User: What chemical problem does this site on the DUF7898 domain-containing protein pose for a 94-residue minibinder?

Target: MAAALDHFSDRLRAGAKSDLLALAQITFVKSRTARVFWENGFRSVAAVANADLSELLPILMQAQPSKLRIKGQESLKYEEKLMAKAKVISDSANRLWQIQMQQEVYEEE

Starting binder: LSRRRIRAEATAIAARIARANGLSERLYLSISDFVTTYVLLLADFDDDATEDDFYNMARSVTLTFIARRDRNGGGGDDEDLLEEYFEELLEELQ

Predicted complex (target, then binder):
């Protein structure tokens, strides 16, 4: 994190934009879903990679458009679909995180 | 059935086909993530399938997505199209 500055709010906004761009690299995560992750404390690819699927599922439910919340008729299948998406998201975040760690090790040389 | 081998081969198949068709690195990596997850879900539900069945499915799913993308003209909606296609595949899994 940058040192304390007179423009603290500008640095906070810049940090959030950078976080959201990184999160949006994850498969199936676009700007809306990235913001929901960020608002819930998952603010880096590493944070998503280390999250349990049980933590990811509520975030994906919150991120769904209202028209896809067809309650009662297909609710069990709906959760199974979101869990499958959560698995894709977790795998993607782990792959991206491993790439980041390899780059950081390489840069120390 | 070896889940590690199925994972590795499905990933390679999807990435290789998508790369050969000129898709961007971000898109073919996303396709690899999705195809691998889908194939492993199928492996959980089909006791009679062979590894070749899953490799053929990875190939078929990847080629089908590419055909859909080509039909749509390659706009800025490739990741949305991929997510929509994944949802359709999951519905058929039932």
């Amino acid at each position: 994190m940058a040192a304390a500055l007179d423009h603290f709010s500008d640095r906070l906004r810049a940090g959030a934009k950078s976080d959201l761009l990184a999160l949006a690299q994850i498969t199936f995560v676009k700007s809306r879903t990235a913001r929901v992750f960020w608002e819930n404390g998952f603010r880096s690819v590493a944070a998503v990679a280390n999250a349990d699927l049980s933590e990811l599922l509520p975030i994906l439910m919150q991120a769904q458009p209202s028209k896809l919340r067809i309650k009662g008729q297909e609710s069990l299948k709906y959760e199974e679909k979101l869990m499958a998406k959560a698995k894709v998201i977790s795998d993607s975040a782990n792959r991206l995180w491993q790439i980041q760690m390899q780059q950081e090790v390489y840069e120390e040389e | 059935l070896s889940r590690r081998r199925i994972r590795a081969e499905a990933t390679a198949i999807a990435a290789r086909i998508a790369r050969a068709n000129g898709l961007s690195e971000r898109l073919y990596l996303s396709i690899s993530d999705f195809v691998t997850t889908y194939v492993l879900l199928l492996a959980d539900f089909d006791d009679d399938a062979t590894e070749d069945d899953f490799y053929n499915m990875a190939r078929s799913v990847t080629l089908t997505f590419i055909a859909r993308r080509d039909r749509n003209g390659g706009g800025g909606d490739d990741e949305d199209l991929l997510e929509e296609y994944f949802e359709e595949l999951l519905e058929e899994l039932q």

Expert: The site spans helices and a loop, mixing nonpolar side chains with many charged ones, mostly lysines. A binder has to compensate for any water it strips from those charges, and the starting design has no reliably modelled way of sitting there. All structures and binding effects here are computed, not measured.

User: Would F86Y hurt how this binder sticks to the target?

Expert: Yes, it's predicted to hurt. The swap adds a hydroxyl to Phe86 in the binder's fourth helix. Neither version docks convincingly, so contacts can't explain the loss. Phe86 stays.

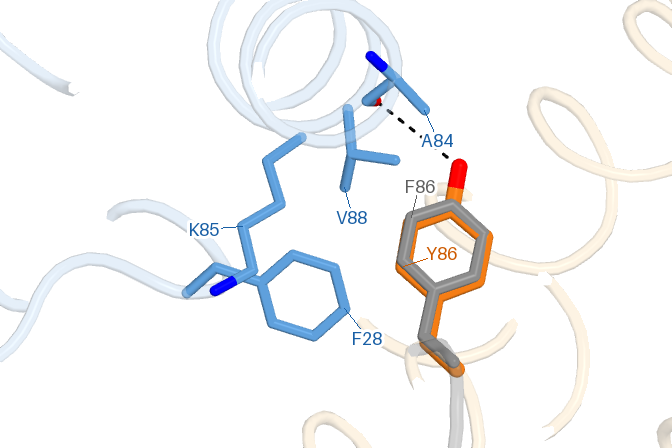
F86Y near target Phe28, Ala84, Lys85 and Val88, with the old side chain gray, the new one orange and target residues blue. Only one of the repeated predictions is pictured each time, with dashes for its possible hydrogen bonds; the text counts only contacts that most of the models share.

User: Is F34Y likely to hurt the interaction?

Expert: Yes, the prediction is weaker binding. This puts the same hydroxyl on Phe34 in the binder's second helix, again with no dependable placement to interpret. The starting sequence remains the working design.

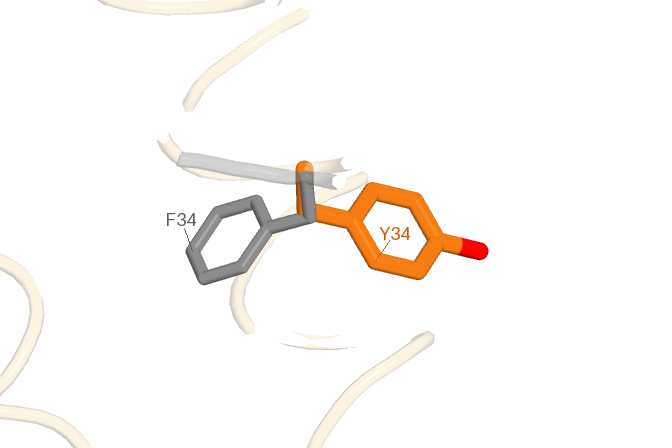
F34Y, with the old binder laid onto the new pose and no target residue close enough to draw.

User: Predict the outcome of E91D on complex formation.

Expert: Complex formation is predicted to be favoured. The binder now takes a definite position, with Asp91 on its fourth helix forming a salt bridge to target Lys81. Aspartate is one carbon shorter than glutamate and may hold the charge in a better place. E91D joins the working design.

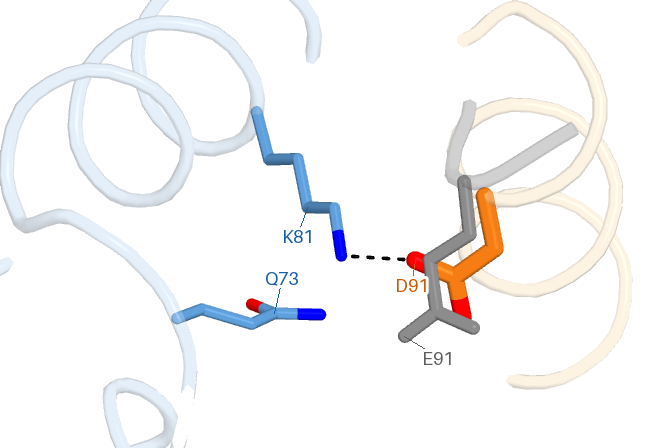
E91D with target Gln73 and Lys81.

User: Should I prioritize T37V when choosing which binders to make?

Expert: Yes, predicted binding rises, and the swap carries forward. Both side chains rest against target Lys87 and Val88 from the second helix. Valine replaces threonine's hydroxyl with a methyl, which plausibly suits Val88 and the hydrocarbon stem of Lys87.

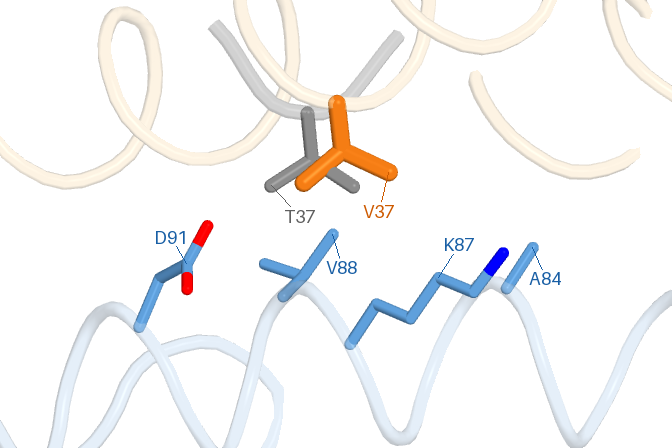
T37V with target Ala84, Lys87, Val88 and Asp91.

User: Tighter or looser binding after D33F?

Expert: Much looser, by prediction. Binder Asp33, on the second helix, hydrogen-bonds to target Thr27, touches Ser92 and pairs with Arg95. Phenylalanine adds bulk and can supply neither the hydrogen bond nor the charge, which may be why the mutant has no settled placement. Asp33 stays.

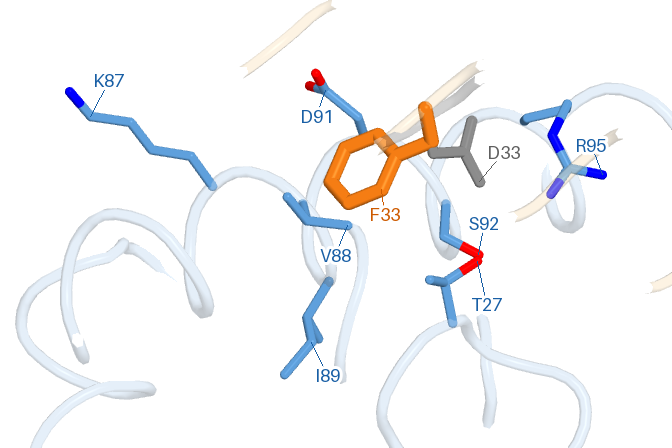
D33F laid onto the earlier pose, near target Thr27, Ser92 and Arg95.

User: Would R7Y+R26K+E79T+F86W hurt binding?

Expert: Yes, it's predicted to hurt badly, so the mutant is dropped. In the working design, first-helix Arg7 pairs with target Asp91, and second-helix Arg26 hydrogen-bonds to the backbone of target Ala24. On the fourth helix, Glu79 grazes target Lys30, while Phe86 nestles among target Phe28, Ala84, Lys85 and Val88. Reliable docking disappears, but no single swap can be blamed.

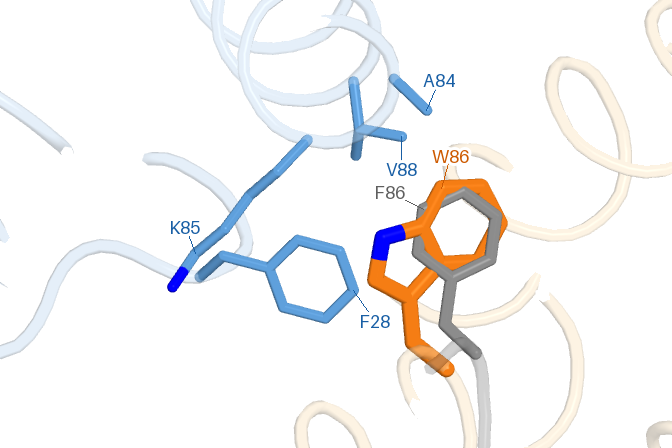
F86W with target Phe28, Ala84, Lys85 and Val88.

User: Is R26N+S30L+V37L+E87Y likely to harm the interaction?

Expert: Yes, a large loss is expected. The second-helix swaps alter Arg26 and Ser30, which hydrogen-bond to target Ala24 and Thr27 respectively, and enlarge Val37 beside target Lys87 and Val88. Fourth-helix Glu87 gives up the charge that pairs with target Lys85. Lost polar bonds or crowding could each explain why no clear complex emerges. None of these swaps is kept.

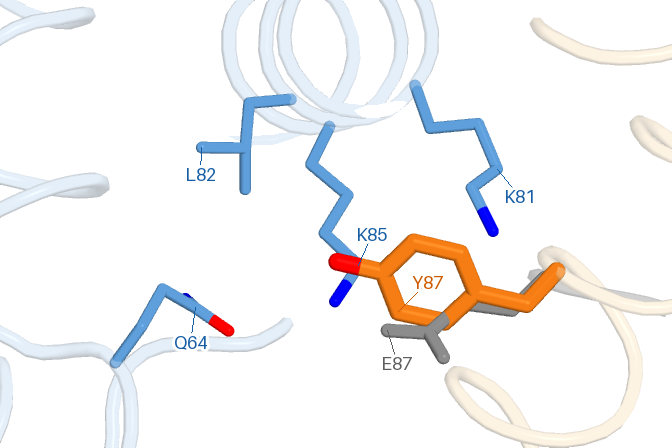
E87Y laid onto the earlier pose, near target Gln64, Lys81, Leu82 and Lys85.

User: What does F86E do to complex formation?

Expert: It's predicted to be strongly disfavoured. The binder loses the ring that covers target Phe28, Ala84, Lys85 and Val88, and its position becomes uncertain. Despite the nearby lysine, this patch seems to call for nonpolar contact, consistent with tyrosine also doing worse. Phe86 stays.

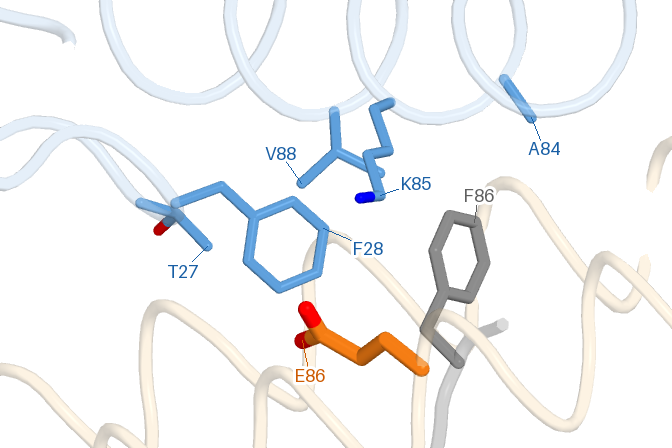
F86E laid onto the earlier pose, near target Phe28, Ala84, Lys85 and Val88.

User: Does F34L deserve priority?

Expert: Not particularly; predicted binding is about the same. Leucine leans on target Phe28 just as binder Phe34 does, suggesting that this contact doesn't require an aromatic ring. The working design is unchanged.

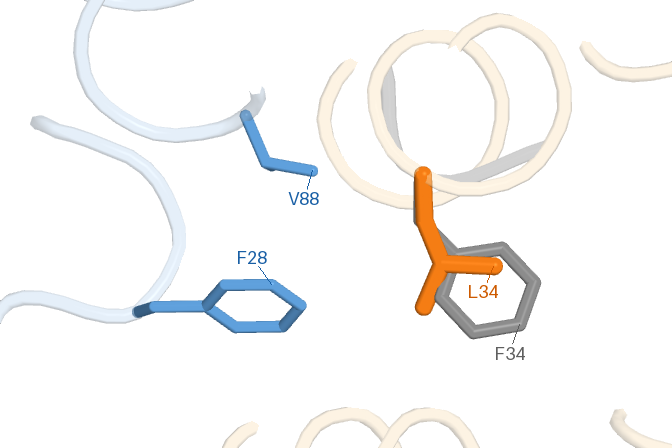
F34L with target Phe28 and Val88.

User: Tighter or looser after D80E?

Expert: Neither, really, in the prediction. Asp80 on the binder's fourth helix forms a salt bridge with target Lys30, whereas the longer glutamate only brushes it. That pairing may contribute little, as is common when water competes for the charges. Asp80 stays.

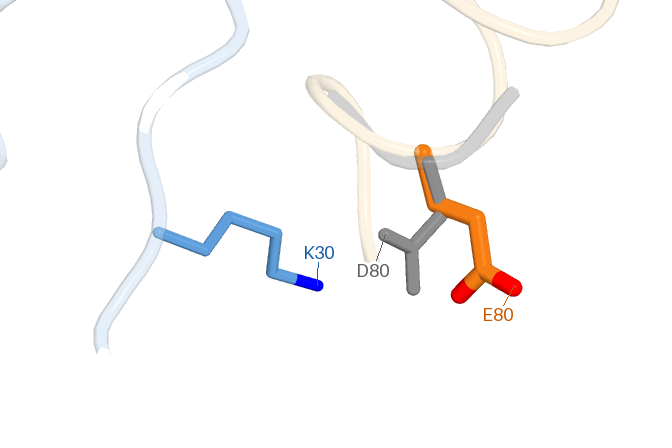
D80E with target Lys30.

User: Would S30P hurt how the binder sticks?

Expert: Yes, it's predicted to hurt. Proline still touches target Thr27 but loses serine's hydrogen bond to it, and binder Arg26 also loses its bond to the backbone of target Ala24. Lacking a backbone NH, proline may distort this part of the second helix. Ser30 stays.

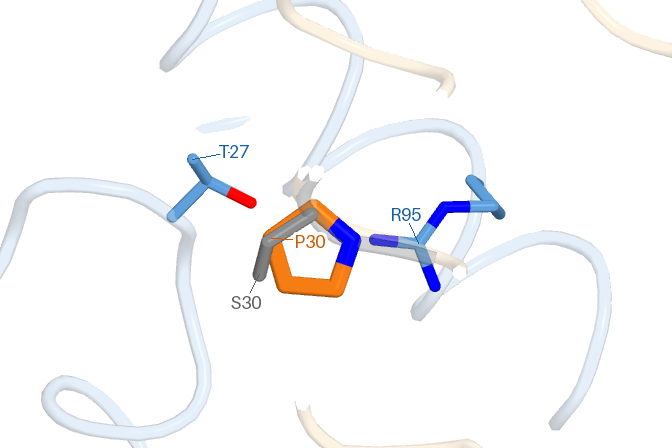
S30P with target Thr27 and Arg95.

User: Is F34M likely to hurt the interaction?

Expert: No, it's predicted to help greatly, and it enters the working design. Methionine meets target Phe28, as phenylalanine and leucine do, so the contact alone doesn't explain the gain. Its flexible, unbranched, nonpolar chain may fit the ring more comfortably.

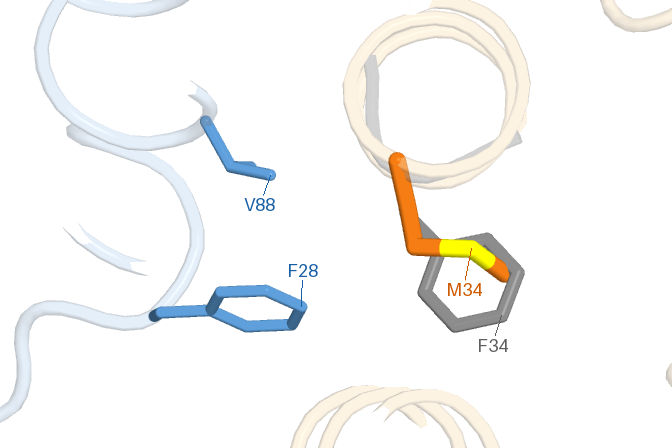
F34M with target Phe28 and Val88.

User: Predict the effect of E79K+E83V+F86E+D91K on complex formation.

Expert: It's predicted to be heavily disfavoured. Before these fourth-helix swaps, Glu79 skims target Thr27 and Phe28, Glu83 touches target Phe28 and pairs with Lys85, and binder Asp91 pairs with target Lys81. Afterwards there is no trustworthy docking. Adding lysines opposite a positive surface may cause repulsion, but F86E is very damaging alone, so the others' share is unknown. The mutant is set aside.

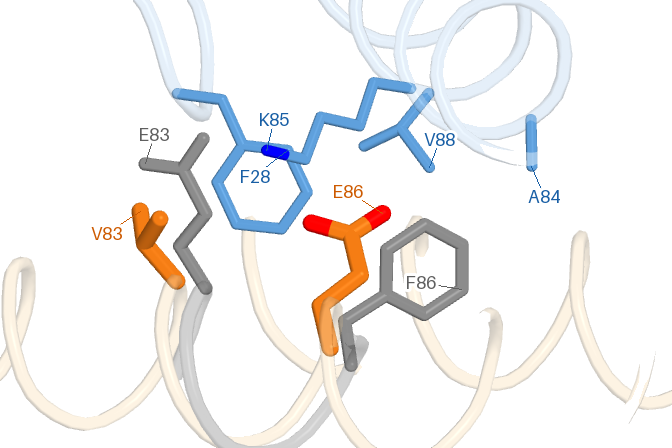
F86E+E83V laid onto the earlier pose, near target Phe28, Ala84, Lys85 and Val88.

User: Should I prioritize D33E?

Expert: There's no particular reason to; computed binding hardly moves. Glutamate preserves aspartate's hydrogen bonds to target Thr27 and Ser92 and its salt bridge to Arg95. Taken with D33F, this suggests that the carboxylate matters more than its reach. The working design is unchanged.

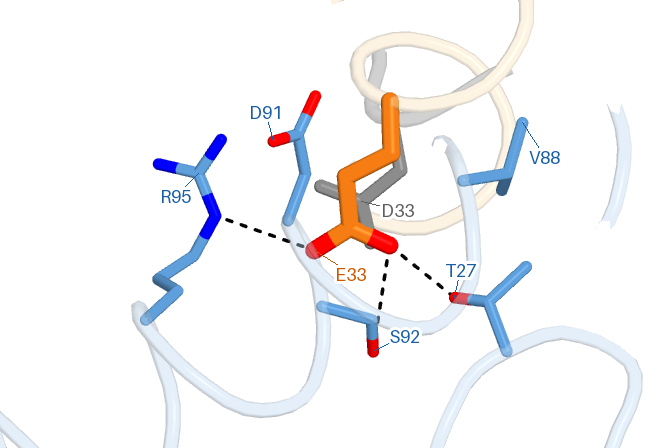
D33E with target Thr27, Ser92 and Arg95.

User: Tighter or looser with E92A?

Expert: Neither is expected. This fourth-helix position makes no lasting contact with the target as glutamate or alanine, so its charge appears dispensable for the interface. The swap isn't adopted.

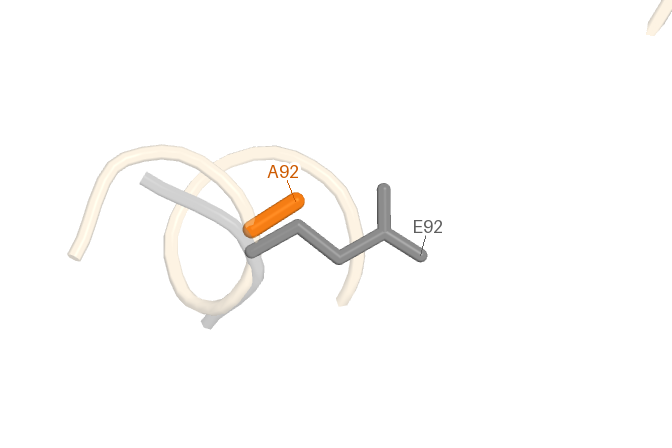
E92A, with no target residue close enough to draw.

User: Would M34Q hurt binding?

Expert: Yes, it's predicted to hurt severely. Binder Met34 lies against target Phe28, while the mutant can't be placed with confidence. Glutamine is similarly long and flexible but ends in a polar amide, so nonpolar character is probably needed here. That also fits the loss with tyrosine. Met34 stays.

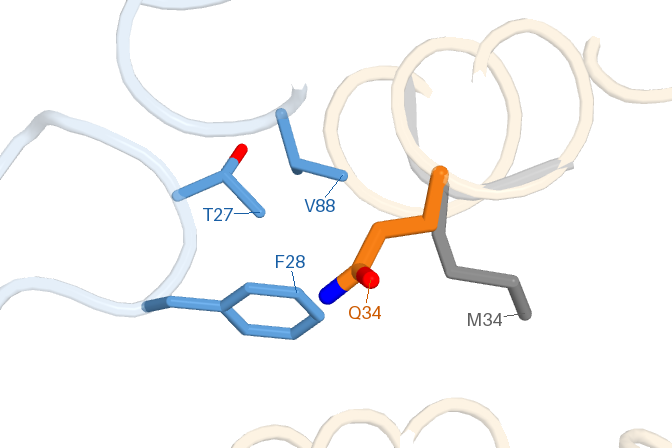
M34Q laid onto the earlier pose, near target Thr27, Phe28 and Val88.

User: Is A12R likely to weaken the interaction?

Expert: No, the modelled interaction stays about the same. Neither residue at this first-helix position steadily touches the target. Elsewhere, binder Glu79 settles against target Phe28, with no evident benefit. Ala12 stays.

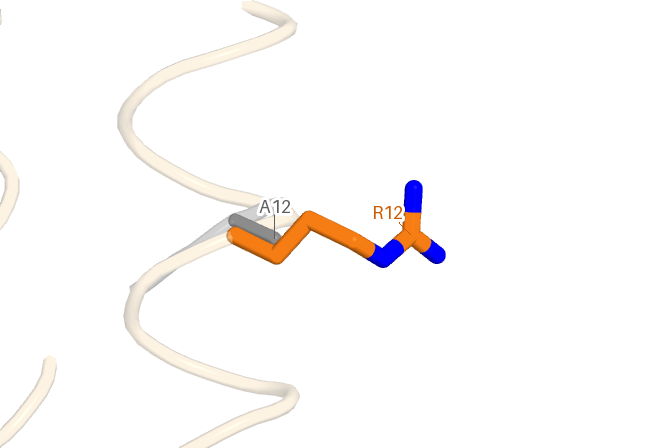
A12R, with no target residue near enough to show.

User: How does I6V+L29H+D33E+F45K affect complex formation?

Expert: It's predicted to be favoured, and all four swaps carry forward. Binder positions 6, in the first helix, and 45, in the second, have no steady target contact before or after. Second-helix His29 lies against target Arg95 as Leu29 does, and Glu33 retains the bonds to target Thr27, Ser92 and Arg95. D33E alone is neutral, which points to the other swaps or the combination, but the contacts don't reveal the cause.

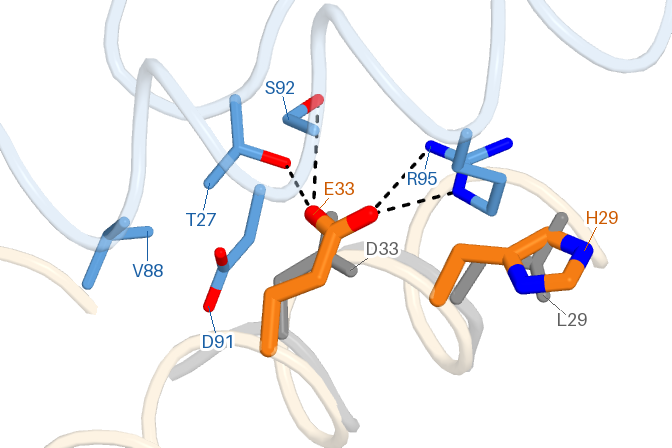
D33E+L29H with target Thr27, Ser92 and Arg95.

User: Should I prioritize R7H?

Expert: No, deprioritize it; predicted binding falls. Binder Arg7 forms a salt bridge with target Asp91, whereas histidine makes no persistent contact. It is shorter and mostly uncharged at neutral pH, so it probably lacks both the reach and the attraction. Arg7 stays.

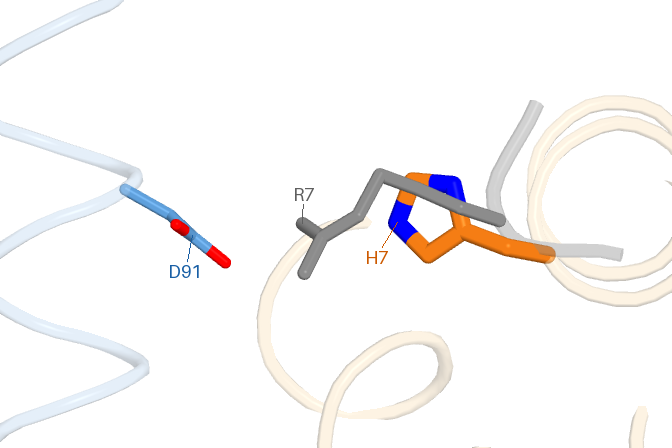
R7H with target Asp91.

User: Which design comes out best overall?

Expert: The one carrying I6V+L29H+D33E+F34M+T37V+F45K+E91D. It is predicted to bind far better than the start, with a confidently modelled interface.

Final binder: LSRRRVRAEATAIAARIARANGLSERLYHSISEMVTVYVLLLADKDDDATEDDFYNMARSVTLTFIARRDRNGGGGDDEDLLEEYFEELLDELQ

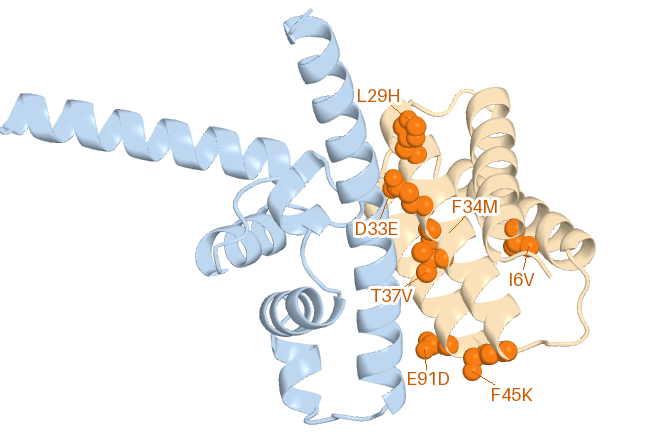
The whole final complex, with the target pale blue, the binder pale orange and side chains that differ from the start as orange spheres.

User: What does this target want from a binder?

Expert: The predictions favour a nonpolar centre supplied by the binder's second and fourth helices. Met34 meets target Phe28, Val37 meets target Lys87 and Val88, and Phe86 covers target Phe28, Ala84, Lys85 and Val88. Binder Leu82 and Leu90 extend this packing, though no swap tests them.

Around that centre, they favour matched polar groups: an acid of either length at binder position 33 for target Thr27, Ser92 and Arg95, serine at 30 for target Thr27, aspartate at 91 for target Lys81, and arginine at 7 for target Asp91. In the final model, binder Arg26 also bonds to the target backbone, and binder Asp77, Asp80, Glu83 and Glu87 pair with target lysines, although their individual value is less clear.

The predictions argue against polar or charged side chains at binder positions 34 and 86, a bulky nonpolar ring at 33, proline at 30 and histidine at 7.